# Reshaping a nanobody against a calcineurin-like phosphoesterase

The surface this nanobody covers is mostly loops, with a short stretch of helix, and it mixes exposed hydrophobic side chains with charges of both signs. It belongs to a calcineurin-like phosphoesterase from the Terrabacteria group.

Target sequence: MRVLFIGDVFGTLGQKALAKYLPKLKEEYKPNLIFLNGENIDKGFGISEKIYKDLMKQGISVVTMGNHTFRNKQLFEFIEGSNIIRPANYDESVPGNGYKTIKFNDEEVTVINLMGRVFMGDPLDNPFKIVDQILEHITSEHIFVDFHAEATSEKIALAHYLDGRVTAVVGTHTHVPTADAMTFPNGTMYITDIGMTGAKYGILGADVETQVNKFITGLRGRVVEEKEGPLQFNAVFIDTVTNKIKSINIYE

Starting nanobody: EVQLVESGGGVVQPGGSLRLSCAASGFDFDDYMMSWVRQAPGKGPEWVSWIMQLGKGKFYADSVKGRFTISRDNSKNTLYLQMNSLRPEDTALYYCARDDPDYDGFSFDYSSQGTLVTVSS

In silico complex, binder last:
């Protein structure tokens, strides 16, 4: 099967980049399923129901999340029964599910969302233990993991741990695409970070002036989305027949 | 001005219970995730528990899971920690903290002064 996995879609420019490039990529790659990390899509923090419905209309199959999942309180009201999953290593009391199994033709496909713990603020359950528990209870032919994490060592370690047990492990969160798309020795496809979709010249999607001032002064301030300028679009294309992963990196 | 005022600490025997309260003022309480943090004598701070804005998501450190319960009453702007089956190693200064909404993860912009919990026979 052919999968397109779109990296952290950030804010209004991320939505604009998605609307501009996704139709072209659908035509070129003819993906069977499209996954997207949506944890920054609403002005940098979380997702609204309006944006979610728009993603469904664009043919997104599953929306993965991260450390900003519930910054928009509206999500508490609609996550149940949606195609949004949130990190599985949050406690069970957290609304929504950490994985979703869907059917494509006669095959079952599972997408798992996990969050890293190294240099991530939220104390969470161990993602290595949680993924083992999930894998004990699924029999899907294809399993895709979005590992939303900061530390490259934690990302690479989880990918080795899951090598031969899942179809692919893709990293998200840092917003900077890595040049290391590869297939591991036991067949799992991997990339350390897909990268982001949104502003080309922002600071990881955020306004340049605000973020530079924050680093100069050391003072806290609101994260504000970059509102104008050229776009970037970062994704991976995964082909389970050839067992290859390929980076897609578009810069205007 | 943001204020967090805790209460409910004290001395209790092993196996006993205490309930901590944290009264919040000066901000829209239900817009913030809230935490309980403890610091034992001679040790660094330990994150005990957190609760999401609407009370539907919670987290507990492994050392307290099954014994402690975090809750909030957004109509009273109050955060709670129910501590059951207390052990001597739970002895610490306990304080509540507000999550910084403009910062990733485990960062607090305001915290209370703390209330001492002593568990001894």
């Amino acid at each position: 099967m052919r999968v397109l996995f779109i990296g952290d879609v950030f804010g209004t420019l991320g939505q604009k980049a998605l609307a501009k490039y996704l139709p072209k990529l659908k035509e070129e790659y003819k993906p069977n399923l499209i996954f997207l990390n949506g944890e920054n899509i609403d002005k940098g923090f979380g997702i609204s129901e309006k944006i979610y419905k728009d993603l469904m209309k664009q043919g997104i199959s599953v929306v993965t999340m991260g450390n900003h999942t519930f910054r928009n309180k509206q999500l508490f009201e609609f996550i149940e029964g949606s195609n949004i999953i949130r990190p599985a290593n949050y406690d069970e009391s957290v609304p929504g599910n950490g994985y979703k199994t869907i059917k494509f033709n006669d095959e079952e496909v599972t997408v798992i969302n996990l969050m890293g713990r190294v240099f991530m603020g939220d104390p969470l359950d161990n993602p290595f233990k949680i993924v083992d528990q999930i894998l004990e209870h699924i029999t899907s032919e294809h399993i895709f993991v979005d590992f939303h994490a900061e530390a490259t060592s934690e990302k690479i370690a989880l990918a080795h741990y899951l090598d031969g047990r899942v179809t692919a492990v893709v990293g998200t969160h840092t917003h900077v695409p890595t040049a290391d798309a590869m297939t591991f020795p036991n067949g799992t496809m991997y990339i350390t970070d897909i990268g982001m979709t949104g502003a080309k010249y922002g600071i990881l999607g955020a306004d340049v002036e605000t973020q530079v001032n924050k680093f100069i002064t050391g003072l806290r301030g609101r994260v504000v989305e970059e509102k104008e300028g050229p776009l970037q679009f970062n994704a991976v294309f995964i082909d389970t027949v050839t067992n290859k992963i390929k980076s897609i990196n578009i810069y205007e | 001005e943001v204020q967090l005022v805790e209460s409910g600490g004290g001395v209790v025997q092993p196996g006993g219970s205490l309930r901590l309260s944290c009264a919040a003022s000066g901000f829209d309480f239900d817009d913030y995730m809230m935490s309980w943090v403890r610091q034992a004598p001679g040790k660094g701070p330990e994150w005990v528990s957190w609760i999401m804005q609407l009370g539907k998501g919670k987290f507990y450190a492994d050392s307290v899971k099954g014994r402690f319960t975090i809750s909030r009453d957004n109509s009273k702007n109050t955060l709670y920690l129910q501590m059951n089956s207390l052990r001597p190693e739970d002895t610490a200064l306990y304080y509540c903290a507000r999550d910084d909404p403009d910062y990733d993860g485990f960062s607090f912009d305001y915290s209370s002064q703390g209330t001492l919990v002593t568990v001894s026979s």

All structures and binding effects here are computed estimates that experiments would have to confirm. Numbering runs sequentially along each chain and follows no antibody scheme.

At the start, the binder's Trp50, Met52 and Leu54 cover a hydrophobic patch formed by the target's Phe70, Phe76, Tyr90 and Val94, while binder aspartates pair with the target's Lys73 and Arg220. Each mutant is made from the best design so far, called the parent, and compared with it.

## Tyrosine in place of Met52

This mutant should bind the target less avidly than the parent. Met52 nestles against the target's Phe70, Phe76, Tyr90 and Val94, whereas the tyrosine version has no reliable modeled position. A flexible methionine may fit this patch in a way that a rigid ring with a polar tip cannot.

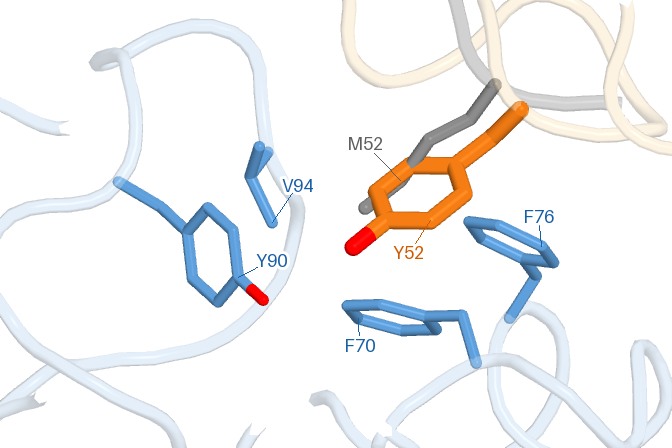
Tyrosine (orange) in place of Met52 (gray), with the target's Phe70, Phe76, Tyr90 and Val94 in blue. In every panel, a dashed line is a polar contact in that particular model; the text goes by what most predictions agree on, which may be fewer bonds.

## Proline in place of Gln53

The predicted effect is unfavorable for binding. Gln53 hydrogen-bonds to the backbone of the target's Phe70 and leans on Lys73. The mutant's contacts are uncertain, but proline cannot donate a hydrogen bond and restricts the backbone, and either could explain the loss.

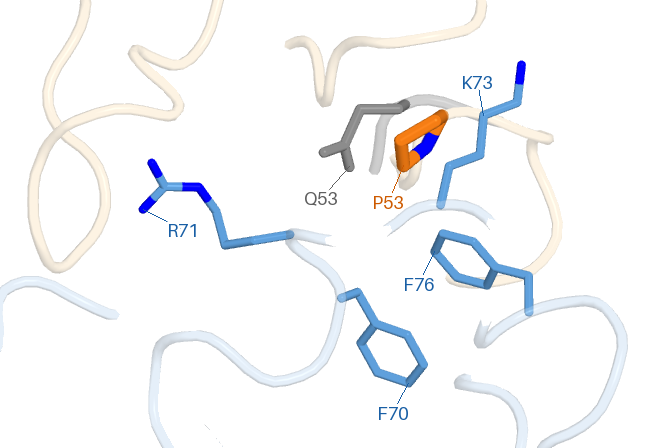
Proline in place of Gln53, beside the target's Phe70, Arg71, Lys73 and Phe76.

## Tryptophan in place of Asp30, glutamine in place of Asp102, histidine in place of Phe106

This mutant is expected to bind less tightly than the parent. Asp30 forms a salt bridge with the target's Lys73, Asp102 lies against its Gly221 and Arg222, and Phe106 against its Gly121. No dependable arrangement emerges for the replacements. Removing negative charges near basic residues is a plausible cost, though the substitutions cannot be judged separately.

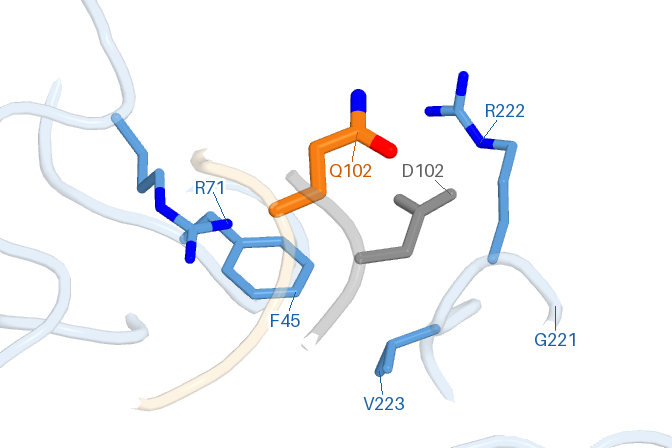
Glutamine in place of Asp102, overlaid on the parent's pose near the target's Gly221, Arg222 and Val223.

## Lysine in place of Asp31, alanine in place of Phe59, isoleucine in place of Pro101

The mutant shows poorer predicted binding. In the parent, Asp31 pairs with the target's Lys73, Phe59 covers its Pro123 and Leu124, and the Pro101 backbone hydrogen-bonds to its Arg71. The new geometry is unresolved, but lysine could repel Lys73, and alanine offers far less hydrophobic surface than a ring.

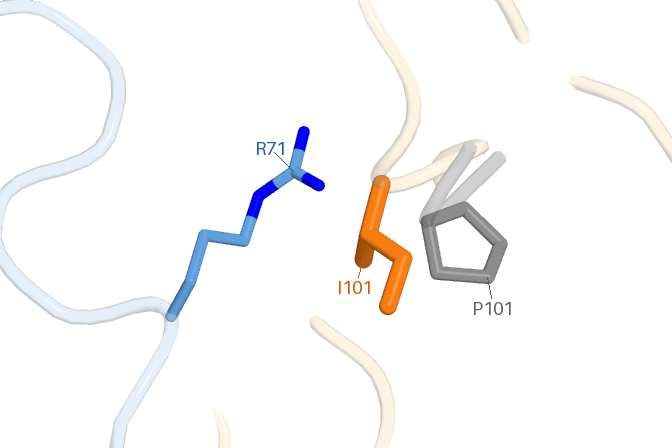
Isoleucine in place of Pro101, overlaid on the parent's pose beside the target's Arg71.

## Arginine in place of Lys56, glutamate in place of Gly57

Modeling suggests that this pair loosens binding. Lys56 rests on the target's Pro95, and Gly57 grazes its Ser93 and Val94. Neither replacement can be located with confidence, and these light contacts do not explain the result.

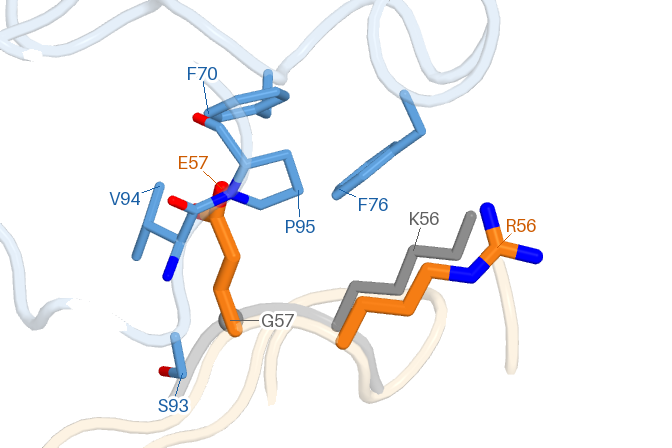
Arginine and glutamate in place of Lys56 and Gly57, overlaid on the parent's pose near the target's Ser93, Val94 and Pro95.

## Tyrosine in place of Gly57, leucine in place of Asp104

Given these substitutions, the binder is predicted to bind worse. Asp104 hydrogen-bonds to the target's Asn67 and His68, which a leucine side chain cannot do, and tyrosine adds bulk where glycine only brushes the target. Either might matter, as the mutant's placement is uncertain.

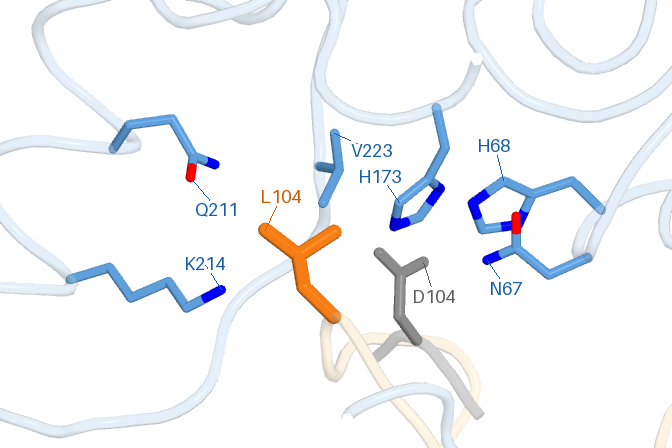
Leucine in place of Asp104, overlaid on the parent's pose near the target's Asn67, His68 and Lys214.

## Proline in place of Lys56, aspartate in place of Pro101

This mutant should bind more avidly than the parent. Pro56 rests on the target's Pro95, as lysine does. Asp101 keeps the backbone hydrogen bond to the target's Arg71, adds packing and a salt bridge with it, and hydrogen-bonds to His68.

Nearby, the binder's Tyr103 gains contact with the target's Phe45 and Val223. Binder Asp102 trades the target's Arg222 for a salt bridge with Lys214, while binder Asp104 loses its bond to His68. Charge pairing with Arg71 is an attractive explanation, but neither substitution is tested alone. Both carry forward into the new parent.

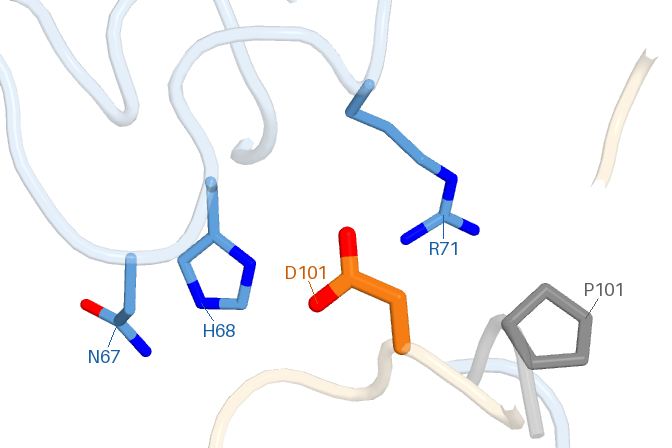
Aspartate in place of Pro101, with the target's Asn67, His68 and Arg71.

## Aspartate in place of Ser107

The computed effect on binding is about neutral. Serine's hydrogen bond to the target's Arg220 gives way to packing and a salt bridge, and binder Asp30 gains packing against the target's Lys73. The cost of stripping water from a new charge may cancel the gain. Ser107 stays.

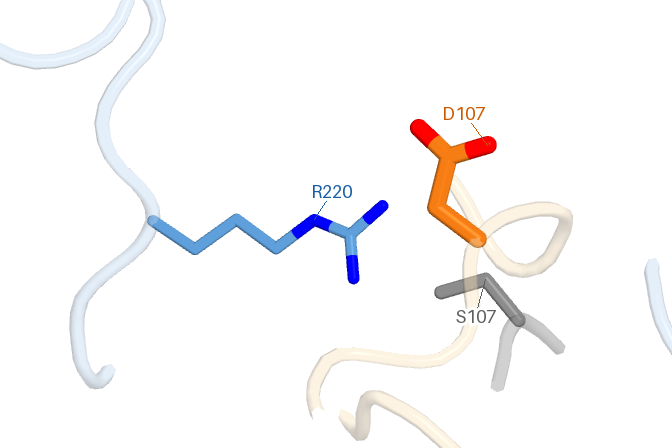
Aspartate in place of Ser107, beside the target's Arg220.

## Glycine in place of Asp31, threonine in place of Gly57, tyrosine in place of Phe59

This mutant is expected to bind far less tightly than the parent. Glycine cannot keep Asp31's salt bridge to the target's Lys73. Threonine adds a branched side chain beside the target's Ser93 to Pro95, and tyrosine adds a hydroxyl to the ring covering its Pro123 and Leu124. Without a trustworthy structure, the loss cannot be apportioned.

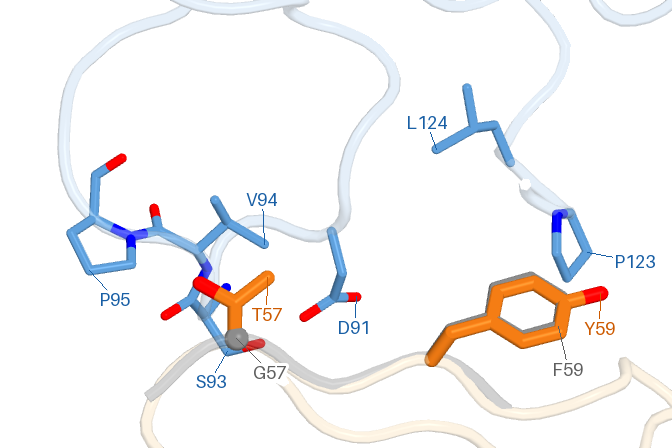
Threonine and tyrosine in place of Gly57 and Phe59, overlaid on the parent's pose near the target's Ser93, Val94, Pro123 and Leu124.

## Glutamate in place of Met33, lysine in place of Pro56, glutamate in place of Asp101

The mutant shows much poorer predicted binding. Met33 skims the target's Asp122, so glutamate could bring like charges together. Lengthening Asp101 could disturb its bonds to the target's His68 and Arg71, and lysine gives up proline's rigidity beside Pro95. These are inferences from the parent, since the mutant settles into no clear position.

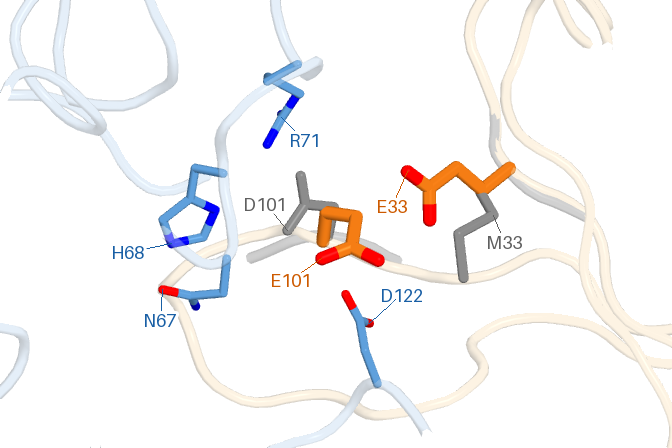
Glutamates in place of Asp101 and Met33, overlaid on the parent's pose with the target's His68, Arg71 and Asp122.

## Serine in place of Phe106

The modeled complex suggests that this substitution tightens binding. Both side chains sit against the target's Gly121, and nothing changes elsewhere, so the contacts offer no explanation. Ser106 joins Pro56 and Asp101 in the parent.

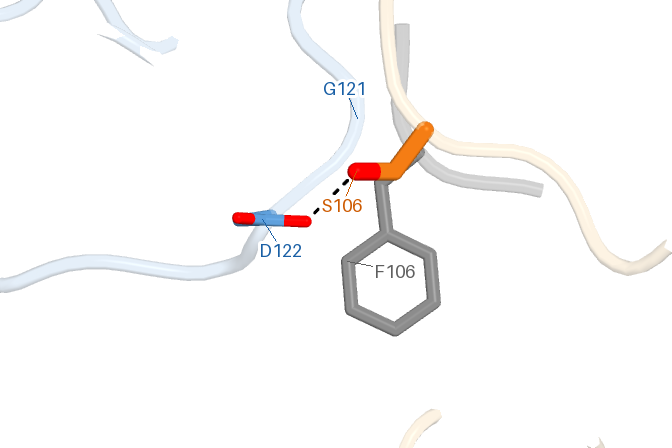
Serine in place of Phe106, near the target's Gly121 and Asp122.

## Glutamine in place of Asp31, tyrosine in place of Phe59, tryptophan in place of Phe108

With these substitutions, the binder is predicted to bind far worse. Glutamine removes the charge that pairs with the target's Lys73, and tyrosine alters the ring over Pro123 and Leu124. Binder Phe108 hydrogen-bonds through its backbone to the target's Arg220, a link that a larger ring might shift. The new contacts are unclear. Every mutant changing Asp31 and Phe59 has fared poorly, but the two always change together.

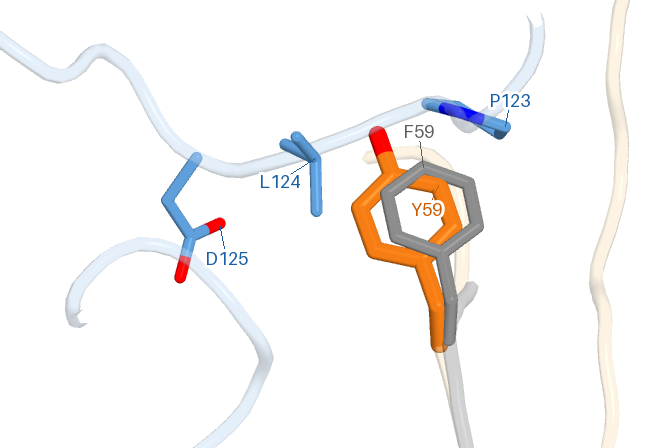
Tyrosine in place of Phe59, with the target's Pro123, Leu124 and Asp125.

## Phenylalanine in place of Trp50, threonine in place of Leu54, serine in place of Asp104

This mutant should bind far less avidly than the parent. Trp50 touches the target's Tyr90 and Pro123 and hydrogen-bonds to the latter's backbone. Leu54 lies on the target's Lys73 and Phe76, and Asp104 now pairs with its Lys214. All the replacements are smaller and none is reliably placed, so lost packing and lost charge are both candidate causes.

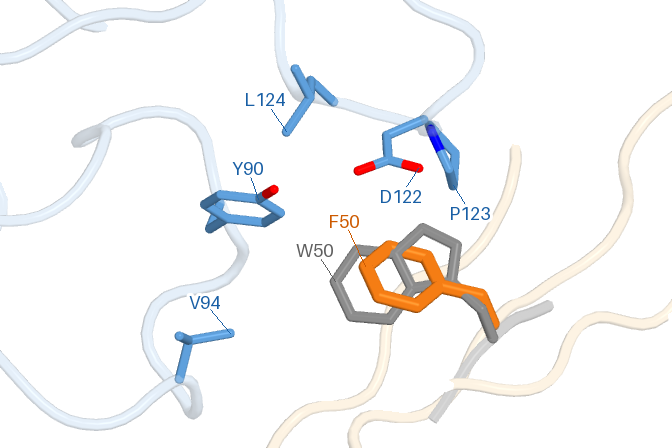
Phenylalanine in place of Trp50, near the target's Tyr90, Val94 and Pro123.

## Arginine in place of Met33, methionine in place of Trp50, phenylalanine in place of Ser106

The predicted effect is strongly favorable for binding. Arg33 turns a glancing contact with the target's Asp122 into a salt bridge. Met50 still touches the target's Pro123 but gives up Tyr90 and the backbone hydrogen bond, while the restored Phe106 reaches Pro123 as well as Gly121.

Binder Phe59 gains contact with the target's Tyr90, Asp91 and Val94, perhaps using room the tryptophan leaves. Binder Trp47 loses touch with the target's Gly121 and Asp122, as does binder Gln53 with Lys73.

Charge matching at position 33 would fit both this result and the earlier glutamate mutant, although neither isolates it. Nor does this show that phenylalanine beats serine at 106, where the only single substitution favors serine. All three substitutions carry forward.

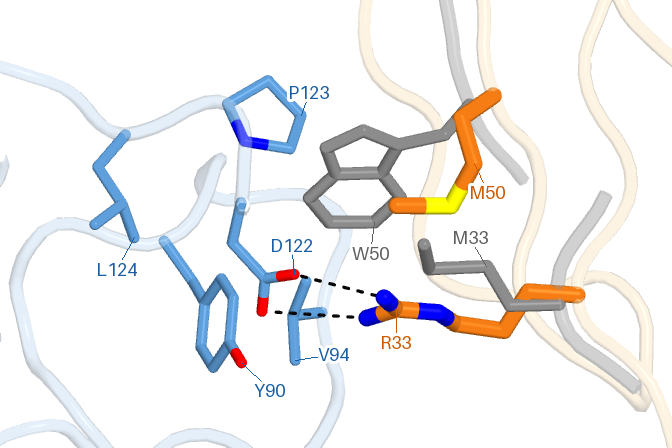
Methionine and arginine in place of Trp50 and Met33, with the target's Tyr90, Asp122 and Pro123.

## Leucine in place of Tyr103

Taken alone, this substitution is expected to leave binding about as tight as the parent's. Leucine keeps tyrosine's contacts with the target's Phe10 and Val223 and exchanges Phe45 for Ala206 and Gln211. Other shifts include a regained hydrogen bond from binder Asp101 to the target's His68 and lost contact between binder Phe106 and the target's Pro123. The trades appear to balance, and Tyr103 stays.

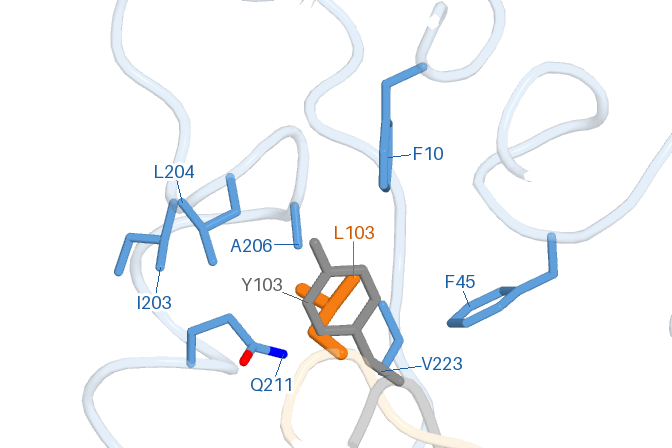
Leucine in place of Tyr103, among the target's Phe10, Phe45, Ala206, Gln211 and Val223.

## Phenylalanine in place of Leu54, glycines in place of Asp104 and Ser107

The mutant shows much poorer computed binding. In this parent, Asp104 has no lasting target contact and Ser107 hardly reaches the target's Arg220, while Leu54 sits against its Lys73 and Phe76. No convincing complex emerges. A ring may crowd that helix, or the glycines may make the binder's long loop too flexible.

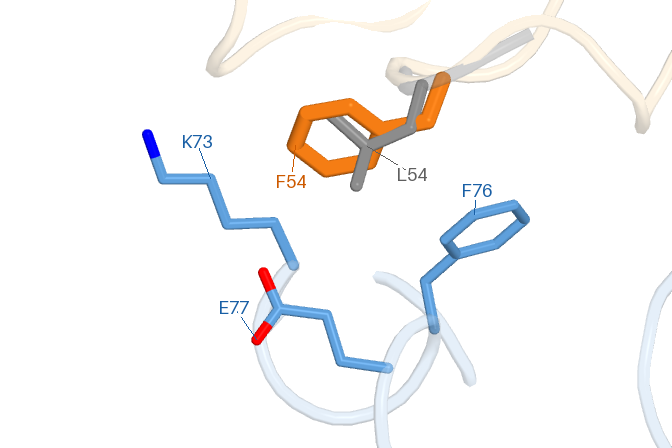
Phenylalanine in place of Leu54, beside the target's Lys73, Phe76 and Glu77.

## The resulting design

The best design has arginine in place of Met33, methionine in place of Trp50, proline in place of Lys56 and aspartate in place of Pro101. It is predicted to bind far better than the starting nanobody, with moderate confidence in the modeled interface.

Final sequence: EVQLVESGGGVVQPGGSLRLSCAASGFDFDDYRMSWVRQAPGKGPEWVSMIMQLGPGKFYADSVKGRFTISRDNSKNTLYLQMNSLRPEDTALYYCARDDDDYDGFSFDYSSQGTLVTVSS

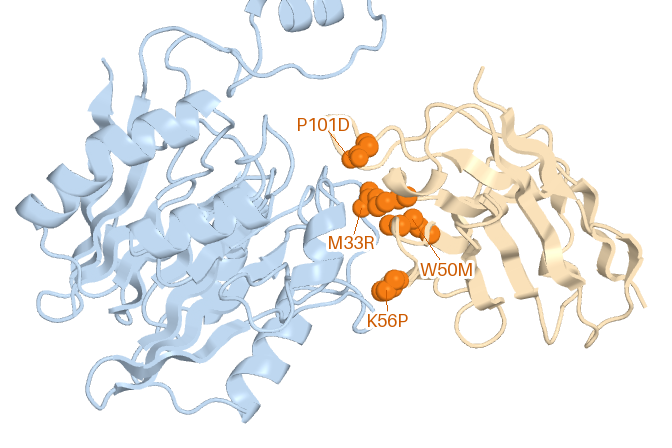
The whole final complex, with the target pale blue, the binder pale orange and side chains that differ from the start as orange spheres.

## What this target wants

The predictions favor matching charges locally: binder aspartates at 30 and 31 for the target's Lys73, at 100 for Arg220 and at 101 for Arg71, with arginine at 33 for Asp122. A further salt bridge need not help, as aspartate at 107 illustrates.

They also favor flexible or moderately sized hydrophobic side chains. The binder's Met52 and Leu54 cover the patch around the target's Phe76, with binder Gln53 bonding to the backbone of Phe70. Binder Phe59 spans the target's Tyr90 and Pro123, joined on Pro123 by Trp47 and Met50, and binder Pro56 meets the target's Pro95. Position 103 accepts tyrosine or leucine, and 106 does not appear to need a ring.

The predictions disfavor tyrosine at 52 and proline at 53, each tested alone. With less certainty, because the evidence comes from combined substitutions, they argue against removing the acids at 30, 31 or 104, placing an acid at 33, enlarging Gly57, or replacing Leu54 or Phe59.